# Substitutions in a minibinder against a peptidase C39-like protein

The target is a peptidase C39-like domain-containing protein from a Deltaproteobacteria bacterium.

Target sequence: MRSPMKQGDLDGLCGLYALVNAASYLSIKAGRPLRGKERLELFQRMALRLYNCLEQRRSRRRDPDSATPSIAFLWEGTSVRDLPPMLDELRGFLLEKAEIRIERSQPLLGNNRPQSLEQFWRRLRESLDHGRGKSVAIVGYTWHSDGGEEGHWTCVKAMTERRMIRLDSVKGKFLLRSRVTVRGPTRRHPYKLAPHDVYLLGLEG

Starting binder, a 71-residue minibinder: MRKLTKAENLFIIVALVLAGDYEMARLQIEAQAKNFGSVQEVIEAVAEEIRRYANDSDALEWLRDLAEEFS

Structure prediction before any mutation:
């Protein structure tokens, strides 16, 4: 009955759906759109992978034989630790079902990590522009609410100077540069971005 | 991939309804009818989970409309 806690809102779903939206977009750009049943199968595979990751963590603390699946894992959210296994499922699915090869990277990590929002925005936009419509970014951001820190994962297909243009079934079409920060969030800039919360997915060749 | 359990399929349907993907939610609800006994029983199980954890009025309204379609 209380508001969901950290990434326990609908944000557990947001990670799963961000990846389905990315796969759907890339499949269209590859000339092999996913069918409805294929999109559902992808969602199922990634949801099961997330469930298994959470159950492994529970098993280290409790009797695994007593665990019954519940929707509570959807409220616990998708952390940055859960994305690599889910991305592995995504990559395998696209290759197996549609012969679509994708690459992934974390373009804002490494020696020249952005030190300002201007650098963050410019470099991410350049990464997406280099893909020429055949890349998307999976972007995580957080904010503070009465229940603590909350987060969201979204799929970004393009950026302008002022906006991320996203594929997101829960949030609006845009994430505004004027509303984000790479430092401590404020009332004016409530959404925090971090370089480690950004993945780039692109079609190979 | 191994066969998903009845409970795992329920989680997936709840997730799809809460995300607003009603096309895929409907497909999965219909696919699960035999496992739950009927489409109505799948819908009621999904609605119970949503009332318990989210109480999302739009989701519950959609489920009610779907149940009427199959009545």
């Amino acid at each position: 009955m209380r508001s969901p806690m950290k990434q326990g809102d609908l944000d557990g779903l947001c990670g799963l759906y961000a990846l389905v939206n990315a796969a759907s977009y890339l499949s269209i750009k590859a000339g092999r759109p996913l069918r409805g049943k294929e999109r559902l199968e992808l969602f199922q595979r990634m949801a099961l992978r997330l469930y298994n990751c959470l159950e492994q963590r529970r098993s280290r603390r409790r009797d695994p034989d007593s665990a019954t699946p519940s929707i509570a894992f959807l409220w616990e959210g998708t952390s940055v630790r859960d994305l690599p296994p889910m991305l592995d499922e995504l990559r395998g699915f696209l290759l197996e079902k549609a012969e679509i090869r994708i690459e992934r990277s974390q373009p804002l990590l490494g020696n020249n990590r952005p030190q300002s929002l201007e650098q963050f925005w410019r470099r991410l936009r350049e990464s997406l522009d280099h893909g020429r419509g055949k890349s998307v970014a999976i972007v995580g951001y957080t904010w503070h609410s009465d229940g603590g820190e909350e987060g969201h994962w979204t799929c970004v297909k393009a950026m302008t100077e002022r906006r991320m243009i996203r594929l997101d079934s829960v949030k609006g079409k845009f994430l505004l540069r004027s509303r984000v920060t790479v430092r401590g969030p404020t009332r004016r800039h409530p959404y925090k971005l971090a370089p480690h919360d950004v993945y780039l997915l692109g079609l190979e060749g | 991939m191994r066969k998903l359990t009845k409970a795992e399929n329920l989680f997936i349907i709840v997730a799809l309804v809460l995300a607003g993907d009603y096309e895929m939610a409907r497909l999965q609800i219909e696919a699960q009818a035999k496992n739950f006994g009927s489409v109505q029983e799948v819908i009621e199980a999904v609605a119970e989970e949503i009332r318990r954890y989210a109480n999302d009025s739009d989701a519950l309204e959609w489920l009610r409309d779907l149940a009427e379609e199959f009545s």

Every structure and every verdict on binding below comes from computer prediction; nothing here was measured in a laboratory.

1. The first round makes two substitutions in the starting binder: tyrosine in place of Leu4, in the N-terminal loop, and isoleucine in place of Leu18, in the first helix. What do they do to binding? The predicted effect is neutral, so the starting binder remains the working design. Neither it nor the variant is placed on the target with any confidence, so there are no dependable contacts to compare at either position. Both substitutions exchange one largely nonpolar side chain for another, and the result says little about which the target would prefer.

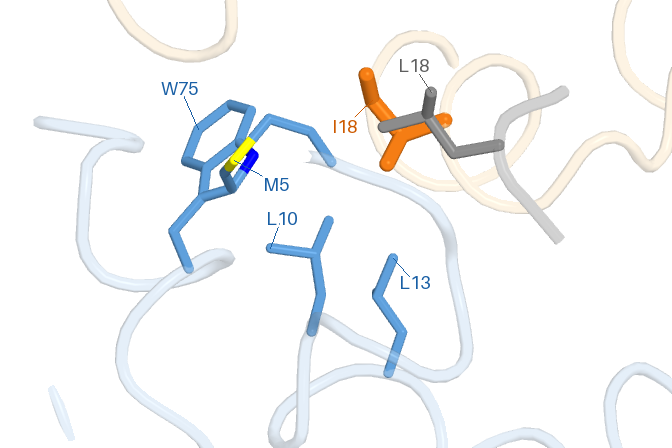
Isoleucine in place of the binder's Leu18, near the target's Met5, Leu10, Leu13 and Trp75; the old side chain is gray, the new one orange and the target's residues blue. Throughout, dashed lines are the polar contacts of just the one model drawn; some don't hold up in repeat predictions, and the text doesn't count them.

2. Now three substitutions go into the starting binder together: threonine in place of Lys3 in the loop, threonine in place of Val17 in helix 1, and glutamine in place of Ala31 in helix 2. Does the binder fare better or worse? It is predicted to bind far more tightly, and all three carry forward into a new working design. The binder now has a confident predicted placement, in which Gln31 hydrogen-bonds to the target's Gln44. Thr3 and Thr17 hold no lasting contact with the target. Glutamine's polar side chain can form a hydrogen bond that alanine's cannot, which may contribute, but the three changes came together and none can claim the gain alone.

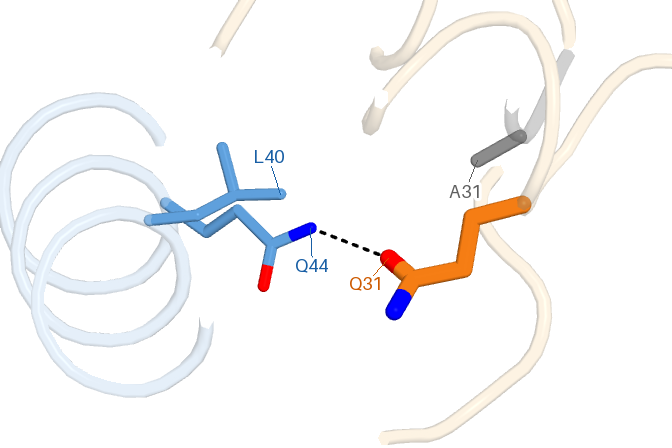
Glutamine in place of the binder's Ala31, near the target's Leu40 and Gln44.

3. Suppose glutamine is placed at two more binder positions, in place of Met1 in the loop and of Glu8 in helix 1. How does the new pair compare with the working design? It is predicted to bind far more weakly, and both substitutions are dropped. In the working design, Met1 packs against the target's Gln44, while Glu8 lies against the target's Leu48 and Tyr51. With both replaced, the prediction no longer settles on a placement. One possible reason is that glutamine, being polar, is a poorer substitute for methionine's greasy side chain, though this round cannot separate the two positions.

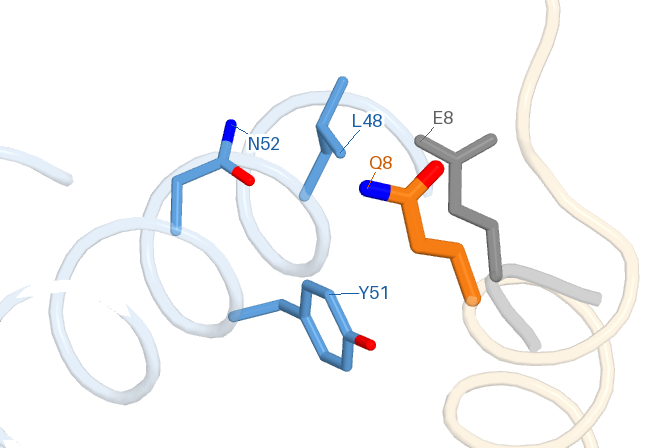
Glutamine in place of the binder's Glu8, near the target's Leu48, Tyr51 and Asn52.

4. What if glutamine again replaces Met1, but the second substitution is glutamine in place of Ala7, also in helix 1? Once more the predicted effect is strongly negative, and the working design stands. Met1 had its packing against the target's Gln44, whereas Ala7 only grazed the target's Tyr51. The variant again has no dependable placement. The substitution shared with the previous round is the one at Met1, so the loss of its nonpolar side chain is a reasonable suspect, but neither round tests it alone.

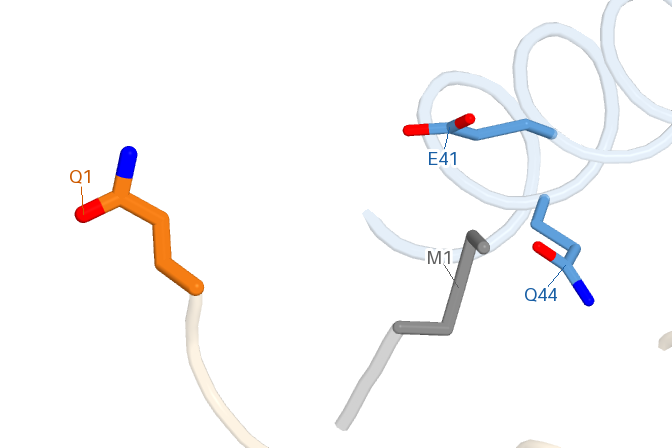
Glutamine in place of the binder's Met1, with the variant laid onto the earlier design's pose, near the target's Glu41 and Gln44.

5. The next round changes the binder's charge in three places: aspartate in place of Arg2 in the loop, and, in helix 1, glutamine in place of Glu8 and aspartate in place of Phe11. Which way does binding go? The trio is predicted to boost binding, and all three substitutions join the working design. Phe11 had packed on the target's Ala47, Tyr51, Leu54 and Ile71. Asp11 instead hydrogen-bonds to Tyr51 and to the backbone of Ile71, and packs on Ser70 and Ile71. Gln8 keeps Tyr51 but leaves Leu48, and Asp2 still only skims Leu48. The whole binder shifts: its Leu4 gains Gln44 and Tyr51, and its Ile12 gains Tyr51 while leaving Gln44 and Leu48. Met1 loses Gln44. Aspartate's ability to hydrogen-bond may suit this polar patch, though the gain belongs to the group.

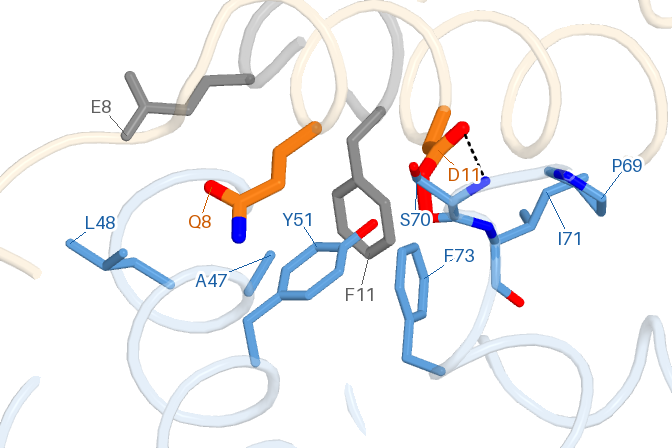
Aspartate in place of the binder's Phe11 and glutamine in place of Glu8, near the target's Ala47, Leu48, Tyr51, Pro69, Ser70, Ile71 and Phe73.

6. Consider aspartate in place of Gln8 in helix 1, glutamine in place of Glu23 in helix 2, and threonine in place of Ala54 in helix 3. Is this an improvement? No: it is predicted to bind far more weakly, and the working design is unchanged. Residue 8 trades the target's Tyr51 for Ile71. Glu23 had lightly touched Gly36 and Arg39, and Gln23 touches only Arg39. Thr54 loses Ala54's slight contact with Met5. The binder shifts, and its Leu4, Asp11 and Ile12 all lose their contacts with Tyr51. Aspartate is shorter than glutamine and may reach Tyr51 less well, but the other two changes could share the blame.

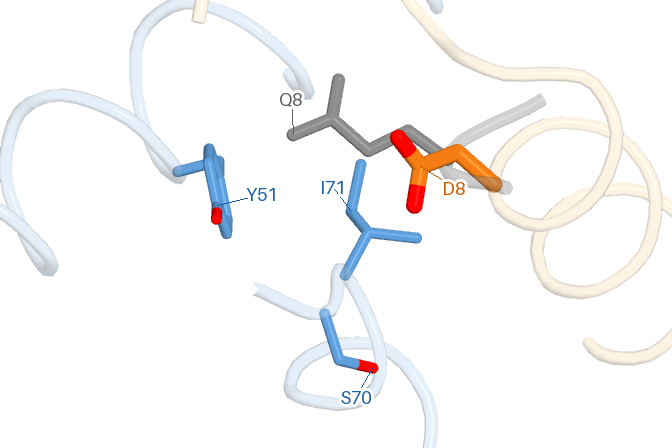
Aspartate in place of the binder's Gln8, near the target's Tyr51, Ser70 and Ile71.

7. Three substitutions now fall in helix 2: valine in place of Glu23, phenylalanine in place of Leu27, and glutamate in place of Gln28. Can the helix take them? The prediction is a large drop in binding, so none is kept. Yet Phe27 still packs on the target's Gly36 and Lys37, and Glu28 stays on Leu40 while adding a hydrogen bond to Gln44. What disappears is Glu23's light touch on Gly36 and Arg39, along with Ile12's packing on Tyr51. Valine lacks the negative charge that glutamate holds near the positive Arg39, which may matter here.

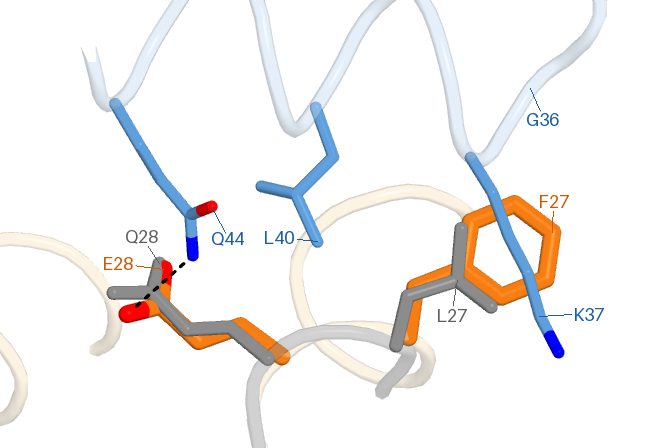
Phenylalanine in place of the binder's Leu27 and glutamate in place of Gln28, near the target's Gly36, Lys37, Leu40 and Gln44.

8. How about larger nonpolar side chains: leucine in place of Ala15, phenylalanine in place of Leu18, and leucine in place of Glu23? Binding is predicted to be far weaker, and the working design holds its place. Leu15 actually touches more of the target, keeping Leu13 and Leu74 and adding Ile71 and Trp75. Phe18, however, gives up Leu18's packing on Met5 for a faint touch on Leu10. Leu23 has no lasting contact, and Ile12 again loses Tyr51. Extra contact at one position evidently does not guarantee a better prediction. The loss of negative charge near Arg39 is again a possible factor, not an isolated one.

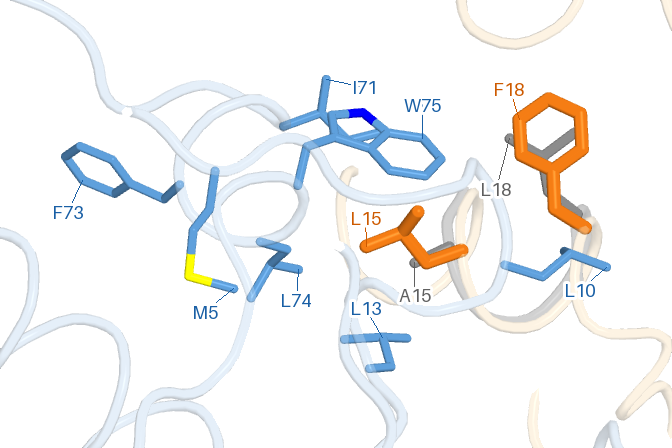
Leucine in place of the binder's Ala15 and phenylalanine in place of Leu18, near the target's Met5, Leu10, Leu13, Ile71, Phe73, Leu74 and Trp75.

9. Next come arginine in place of Asp2, alanine in place of Asp11, and isoleucine in place of Leu27. Does the working design tolerate the set? The predicted effect is strongly negative, and all three are set aside. The binder no longer has a dependable placement, so the new contacts cannot be read. Before the change, Asp11 hydrogen-bonds to the target's Tyr51 and to the backbone of Ile71, Leu27 packs on Gly36 and Lys37, and Asp2 only skims Leu48. Alanine's side chain cannot form Asp11's hydrogen bonds, which may be part of the explanation.

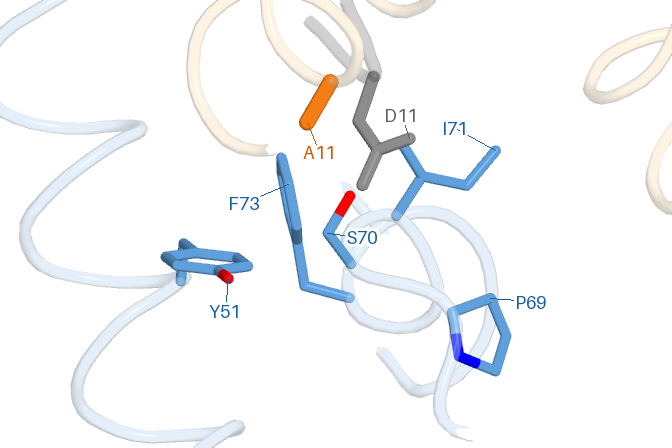
Alanine in place of the binder's Asp11, near the target's Tyr51, Pro69, Ser70, Ile71 and Phe73.

10. What follows from two substitutions, leucine in place of Met24 in helix 2 and asparagine in place of Gln40 in helix 3? The pair is predicted to bind more weakly, so the working design carries on. Met24 packs on the target's Arg39, Leu40 and Phe43; Leu24 keeps the first two and loses Phe43. Position 40 has no lasting contact with the target before or after. Leucine is shorter than methionine, so it may not extend far enough to reach Phe43.

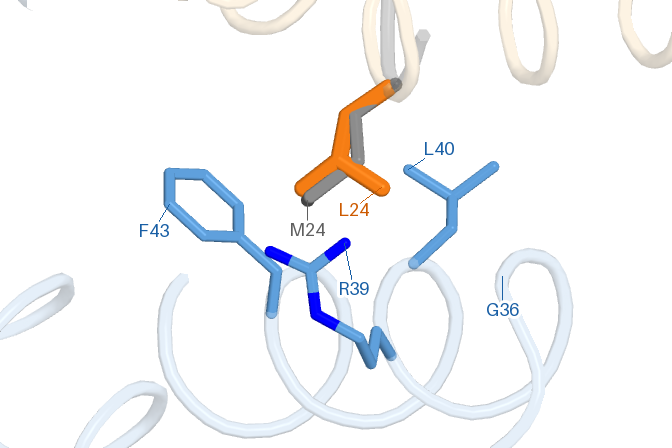
Leucine in place of the binder's Met24, near the target's Gly36, Arg39, Leu40 and Phe43.

11. Would glutamate serve in place of Asp11, when combined with valine in place of Thr3 and tyrosine in place of Leu16? This round is predicted to diminish binding greatly, and nothing from it is kept. The confident placement disappears, and with it Asp11's hydrogen bonds to the target's Tyr51 and the backbone of Ile71, Leu16's packing on Phe43, and Thr3's slight touch on Leu48. Glutamate has the same charge as aspartate but is longer, so size as well as charge may matter at position 11. Tyrosine's bulk at position 16 remains a confounding change.

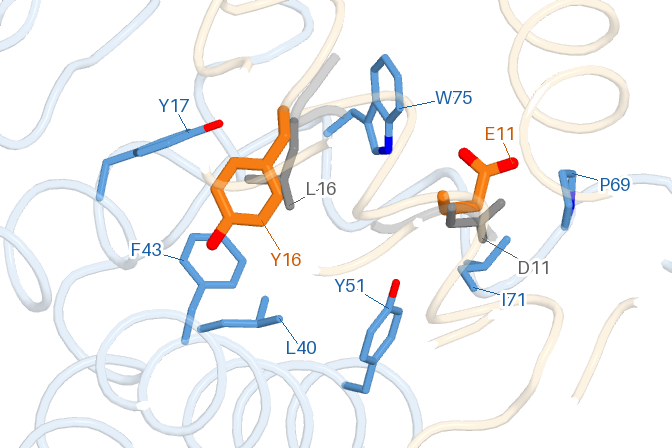
Glutamate in place of the binder's Asp11 and tyrosine in place of Leu16, near the target's Tyr17, Leu40, Phe43, Tyr51, Pro69, Ile71 and Trp75.

12. Take proline in place of Ala7 in helix 1 and histidine in place of Leu27 in helix 2. Where does this leave the binder? It is predicted to bind more weakly, and the working design remains as it was. Ala7's faint touch on the target's Ser70 is gone. His27 still packs on Gly36 and Lys37, just as Leu27 does, so the list of contacts explains little. Histidine is more polar than leucine, and the same contacts may therefore be less favorable.

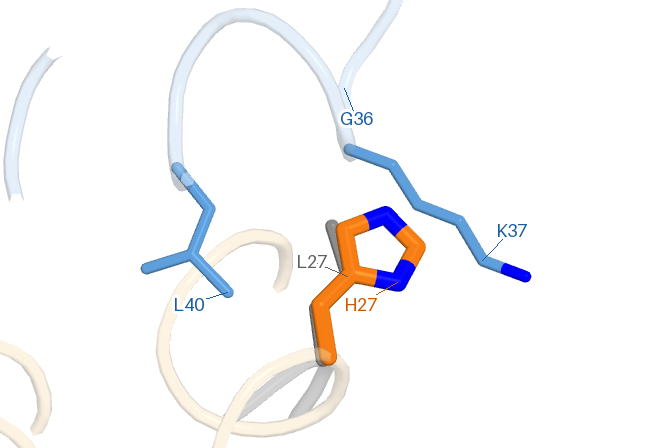
Histidine in place of the binder's Leu27, near the target's Gly36, Lys37 and Leu40.

13. Here leucine takes the place of Asp11, serine the place of Glu23, and aspartate the place of Tyr53 in helix 3. Is the trade worthwhile? Binding is predicted to fall sharply, and the substitutions are discarded. Leu11 packs on the target's Pro69, Ser70 and Ile71, but the hydrogen bonds to Tyr51 and the backbone of Ile71 are gone. Ser23 has no lasting contact. Asp53 packs on Ile71, where Tyr53 had brushed Ser3 and Met5. The binder shifts, and its Leu4 and Ile12 lose Tyr51. Leucine's nonpolar side chain cannot replace aspartate's hydrogen bonds, a likely contributor among three changes.

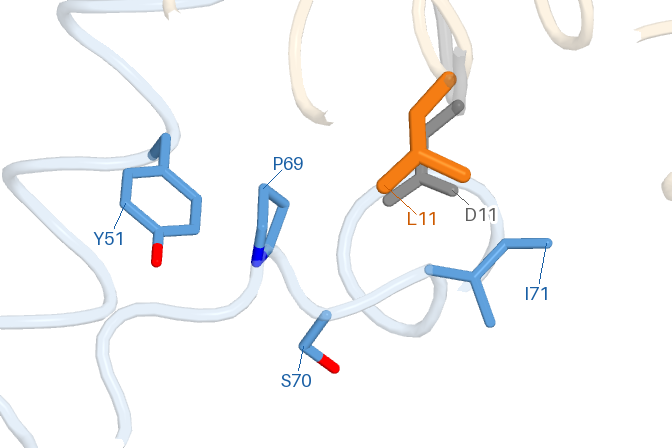
Leucine in place of the binder's Asp11, near the target's Tyr51, Pro69, Ser70 and Ile71.

14. Picture arginine in place of Asp2, glutamate in place of Thr3, and glutamate in place of Tyr53. Does this rearrangement of charge help? The predicted effect is negative, and the working design is retained. Both loop residues still just touch the target's Leu48, as their predecessors did. Glu53 loses Tyr53's light contacts with Ser3 and Met5, and Ile12 loses its packing on Tyr51. Glutamate lacks tyrosine's aromatic ring and may be less suited to sitting beside Met5.

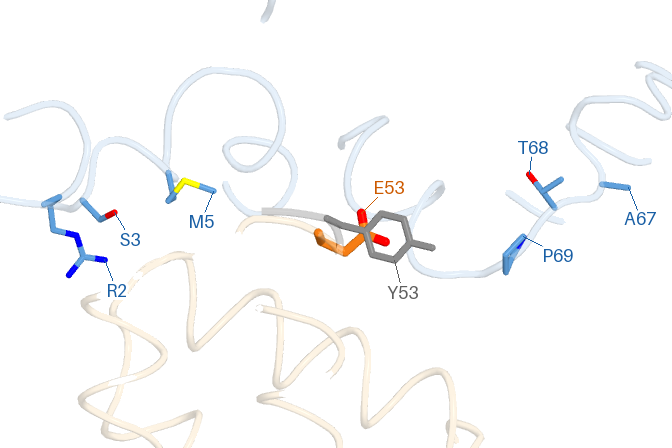
Glutamate in place of the binder's Tyr53, near the target's Arg2, Ser3, Met5, Ala67, Thr68 and Pro69.

15. Leucine returns in place of Met24, this time with lysine in place of Leu16 and tyrosine in place of Glu49 in helix 3. Does the new company change the picture? The set is predicted to bind more weakly than the working design, which stays in force. Lys16 still packs on the target's Phe43, Tyr49 brushes Ile71, and the binder's Asn9 gains a hydrogen bond to Gln44. Against that, Leu24 packs on Gly36, Arg39 and Leu40 but not on Phe43, and Ile12 loses Tyr51. Leucine's shorter reach is again a plausible part of the cause.

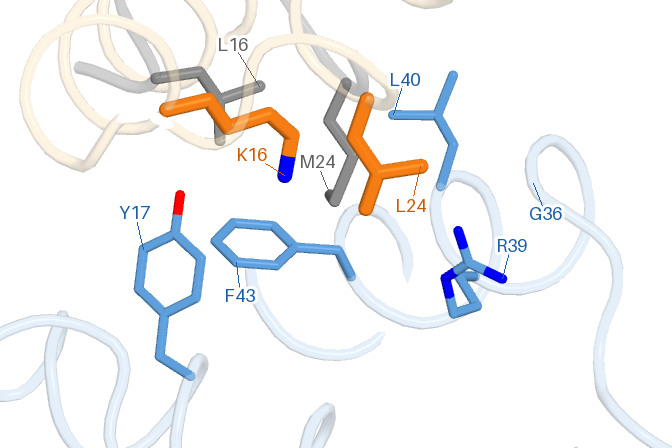
Leucine in place of the binder's Met24 and lysine in place of Leu16, near the target's Tyr17, Gly36, Arg39, Leu40 and Phe43.

16. Glutamine in place of Ala7 is tried again, now with serine in place of Asp56, in a loop. What happens in this setting? The pair is predicted to bind more tightly, and both substitutions enter the working design. The contacts offer only a thin explanation: Gln7 touches the target's Ser70 as lightly as Ala7 did, and position 56 has no lasting contact either way. Elsewhere, the binder's Ala54 now packs on Met5. The cause of the gain stays open, and neither substitution can be credited separately.

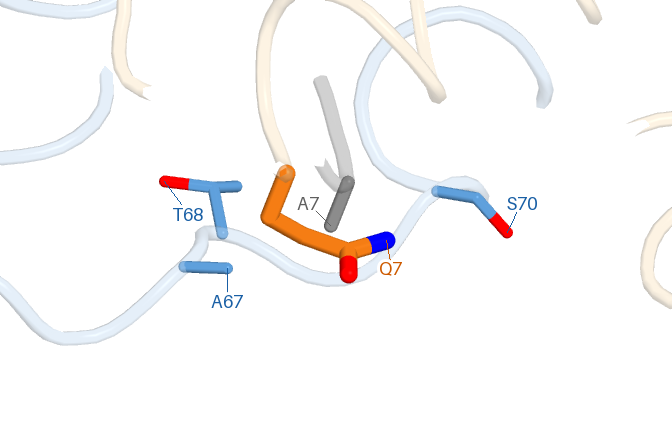
Glutamine in place of the binder's Ala7, near the target's Ala67, Thr68 and Ser70.

17. Two neighbors in helix 1 change at once: proline in place of Asp11 and lysine in place of Ile12. Can the interface absorb this? It is predicted to bind far more weakly, so the working design keeps both original residues. There, Asp11 hydrogen-bonds to the target's Tyr51 and packs on Ser70, while Ile12 packs on Phe43, Ala47, Tyr51 and Phe73. The variant has no dependable placement. A charged lysine is a poor match for Ile12's mostly nonpolar, aromatic surroundings, though proline at position 11 may matter as much.

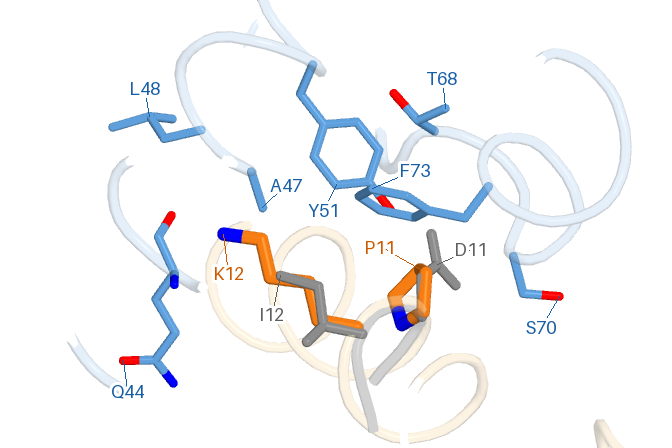
Proline in place of the binder's Asp11 and lysine in place of Ile12, with the variant laid onto the earlier design's pose, near the target's Gln44, Ala47, Leu48, Tyr51, Thr68, Ser70 and Phe73.

18. What do methionine in place of Asp21, in the loop between helices 1 and 2, and glutamate in place of Tyr53 do together? The predicted effect is strongly negative, and neither is adopted. Asp21 both hydrogen-bonds to and packs on the target's Tyr17; Met21 keeps only the packing. Glu53 loses Tyr53's packing on Ile71. The binder shifts, and contacts vanish between its Asp11 and Ser70, its Ile12 and Tyr51, and its Leu27 and Lys37. Methionine's side chain cannot supply aspartate's hydrogen bond, which may explain part of the fall.

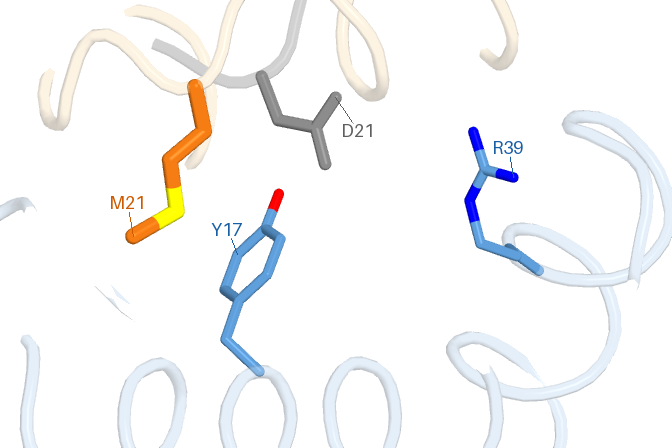
Methionine in place of the binder's Asp21, near the target's Tyr17 and Arg39.

The best design overall is the working design from round 16, predicted to bind far more tightly than the starting binder. It carries Asp2, Thr3, Gln7, Gln8, Asp11, Thr17, Gln31 and Ser56.

Final binder sequence: MDTLTKQQNLDIIVALTLAGDYEMARLQIEQQAKNFGSVQEVIEAVAEEIRRYANSSDALEWLRDLAEEFS

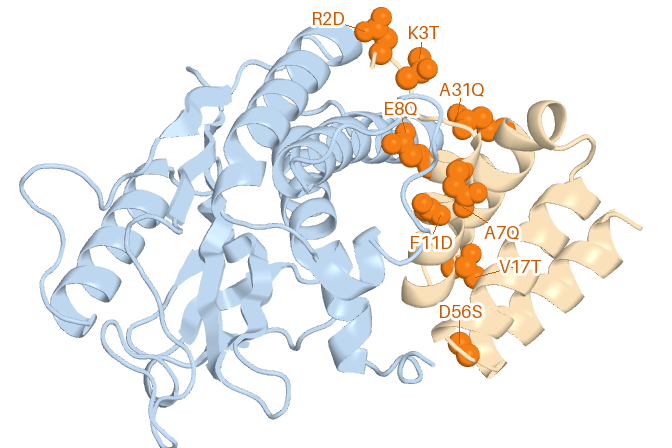
The whole final complex, with the target pale blue, the binder pale orange, and the side chains that differ from the starting binder shown as orange spheres.

What, then, does this target want from a binder? The predictions favor a nonpolar core with polar contacts around it. Ile12 sits at its center, against the target's Phe43, Ala47, Tyr51 and Phe73, and a nonpolar side chain looks suitable there. Leu4 packs on Gln44 and Leu48, and Leu16 on Phe43. Met24 seems to benefit from its length, since leucine loses Phe43 in both rounds that try it. Leu27 covers Gly36 and Lys37; phenylalanine, isoleucine and histidine there all appear in sets predicted to bind more weakly, though never alone.

Among the polar positions, Asp11 has the most consistent record. Alanine, glutamate, leucine and proline each accompany a large predicted loss, so a short, acidic side chain that can hydrogen-bond to Tyr51 is the safest choice. Asp21 plays a similar part with Tyr17, Gln31 bonds to Gln44, and Glu49 bonds to Ser70. Gln8 packs on Tyr51, and Tyr53 on Ile71.

The predictions also advise caution at Glu23. Its contact is slight, but all four replacements tried came with large predicted losses, perhaps because its negative charge lies near Arg39. Replacing Met1 with glutamine is likewise suspect: both sets containing it are predicted to bind far more weakly, while glutamine at positions 7 and 8 later appears in sets with a predicted gain. That evidence comes from an earlier pose, however. Above all, the predictions favor keeping Asp11's hydrogen-bonding group and keeping charge away from Ile12, and they warn against reading added contacts alone as a sign of tighter predicted binding. These substitutions were tested in groups, so each lesson is a lead to test singly.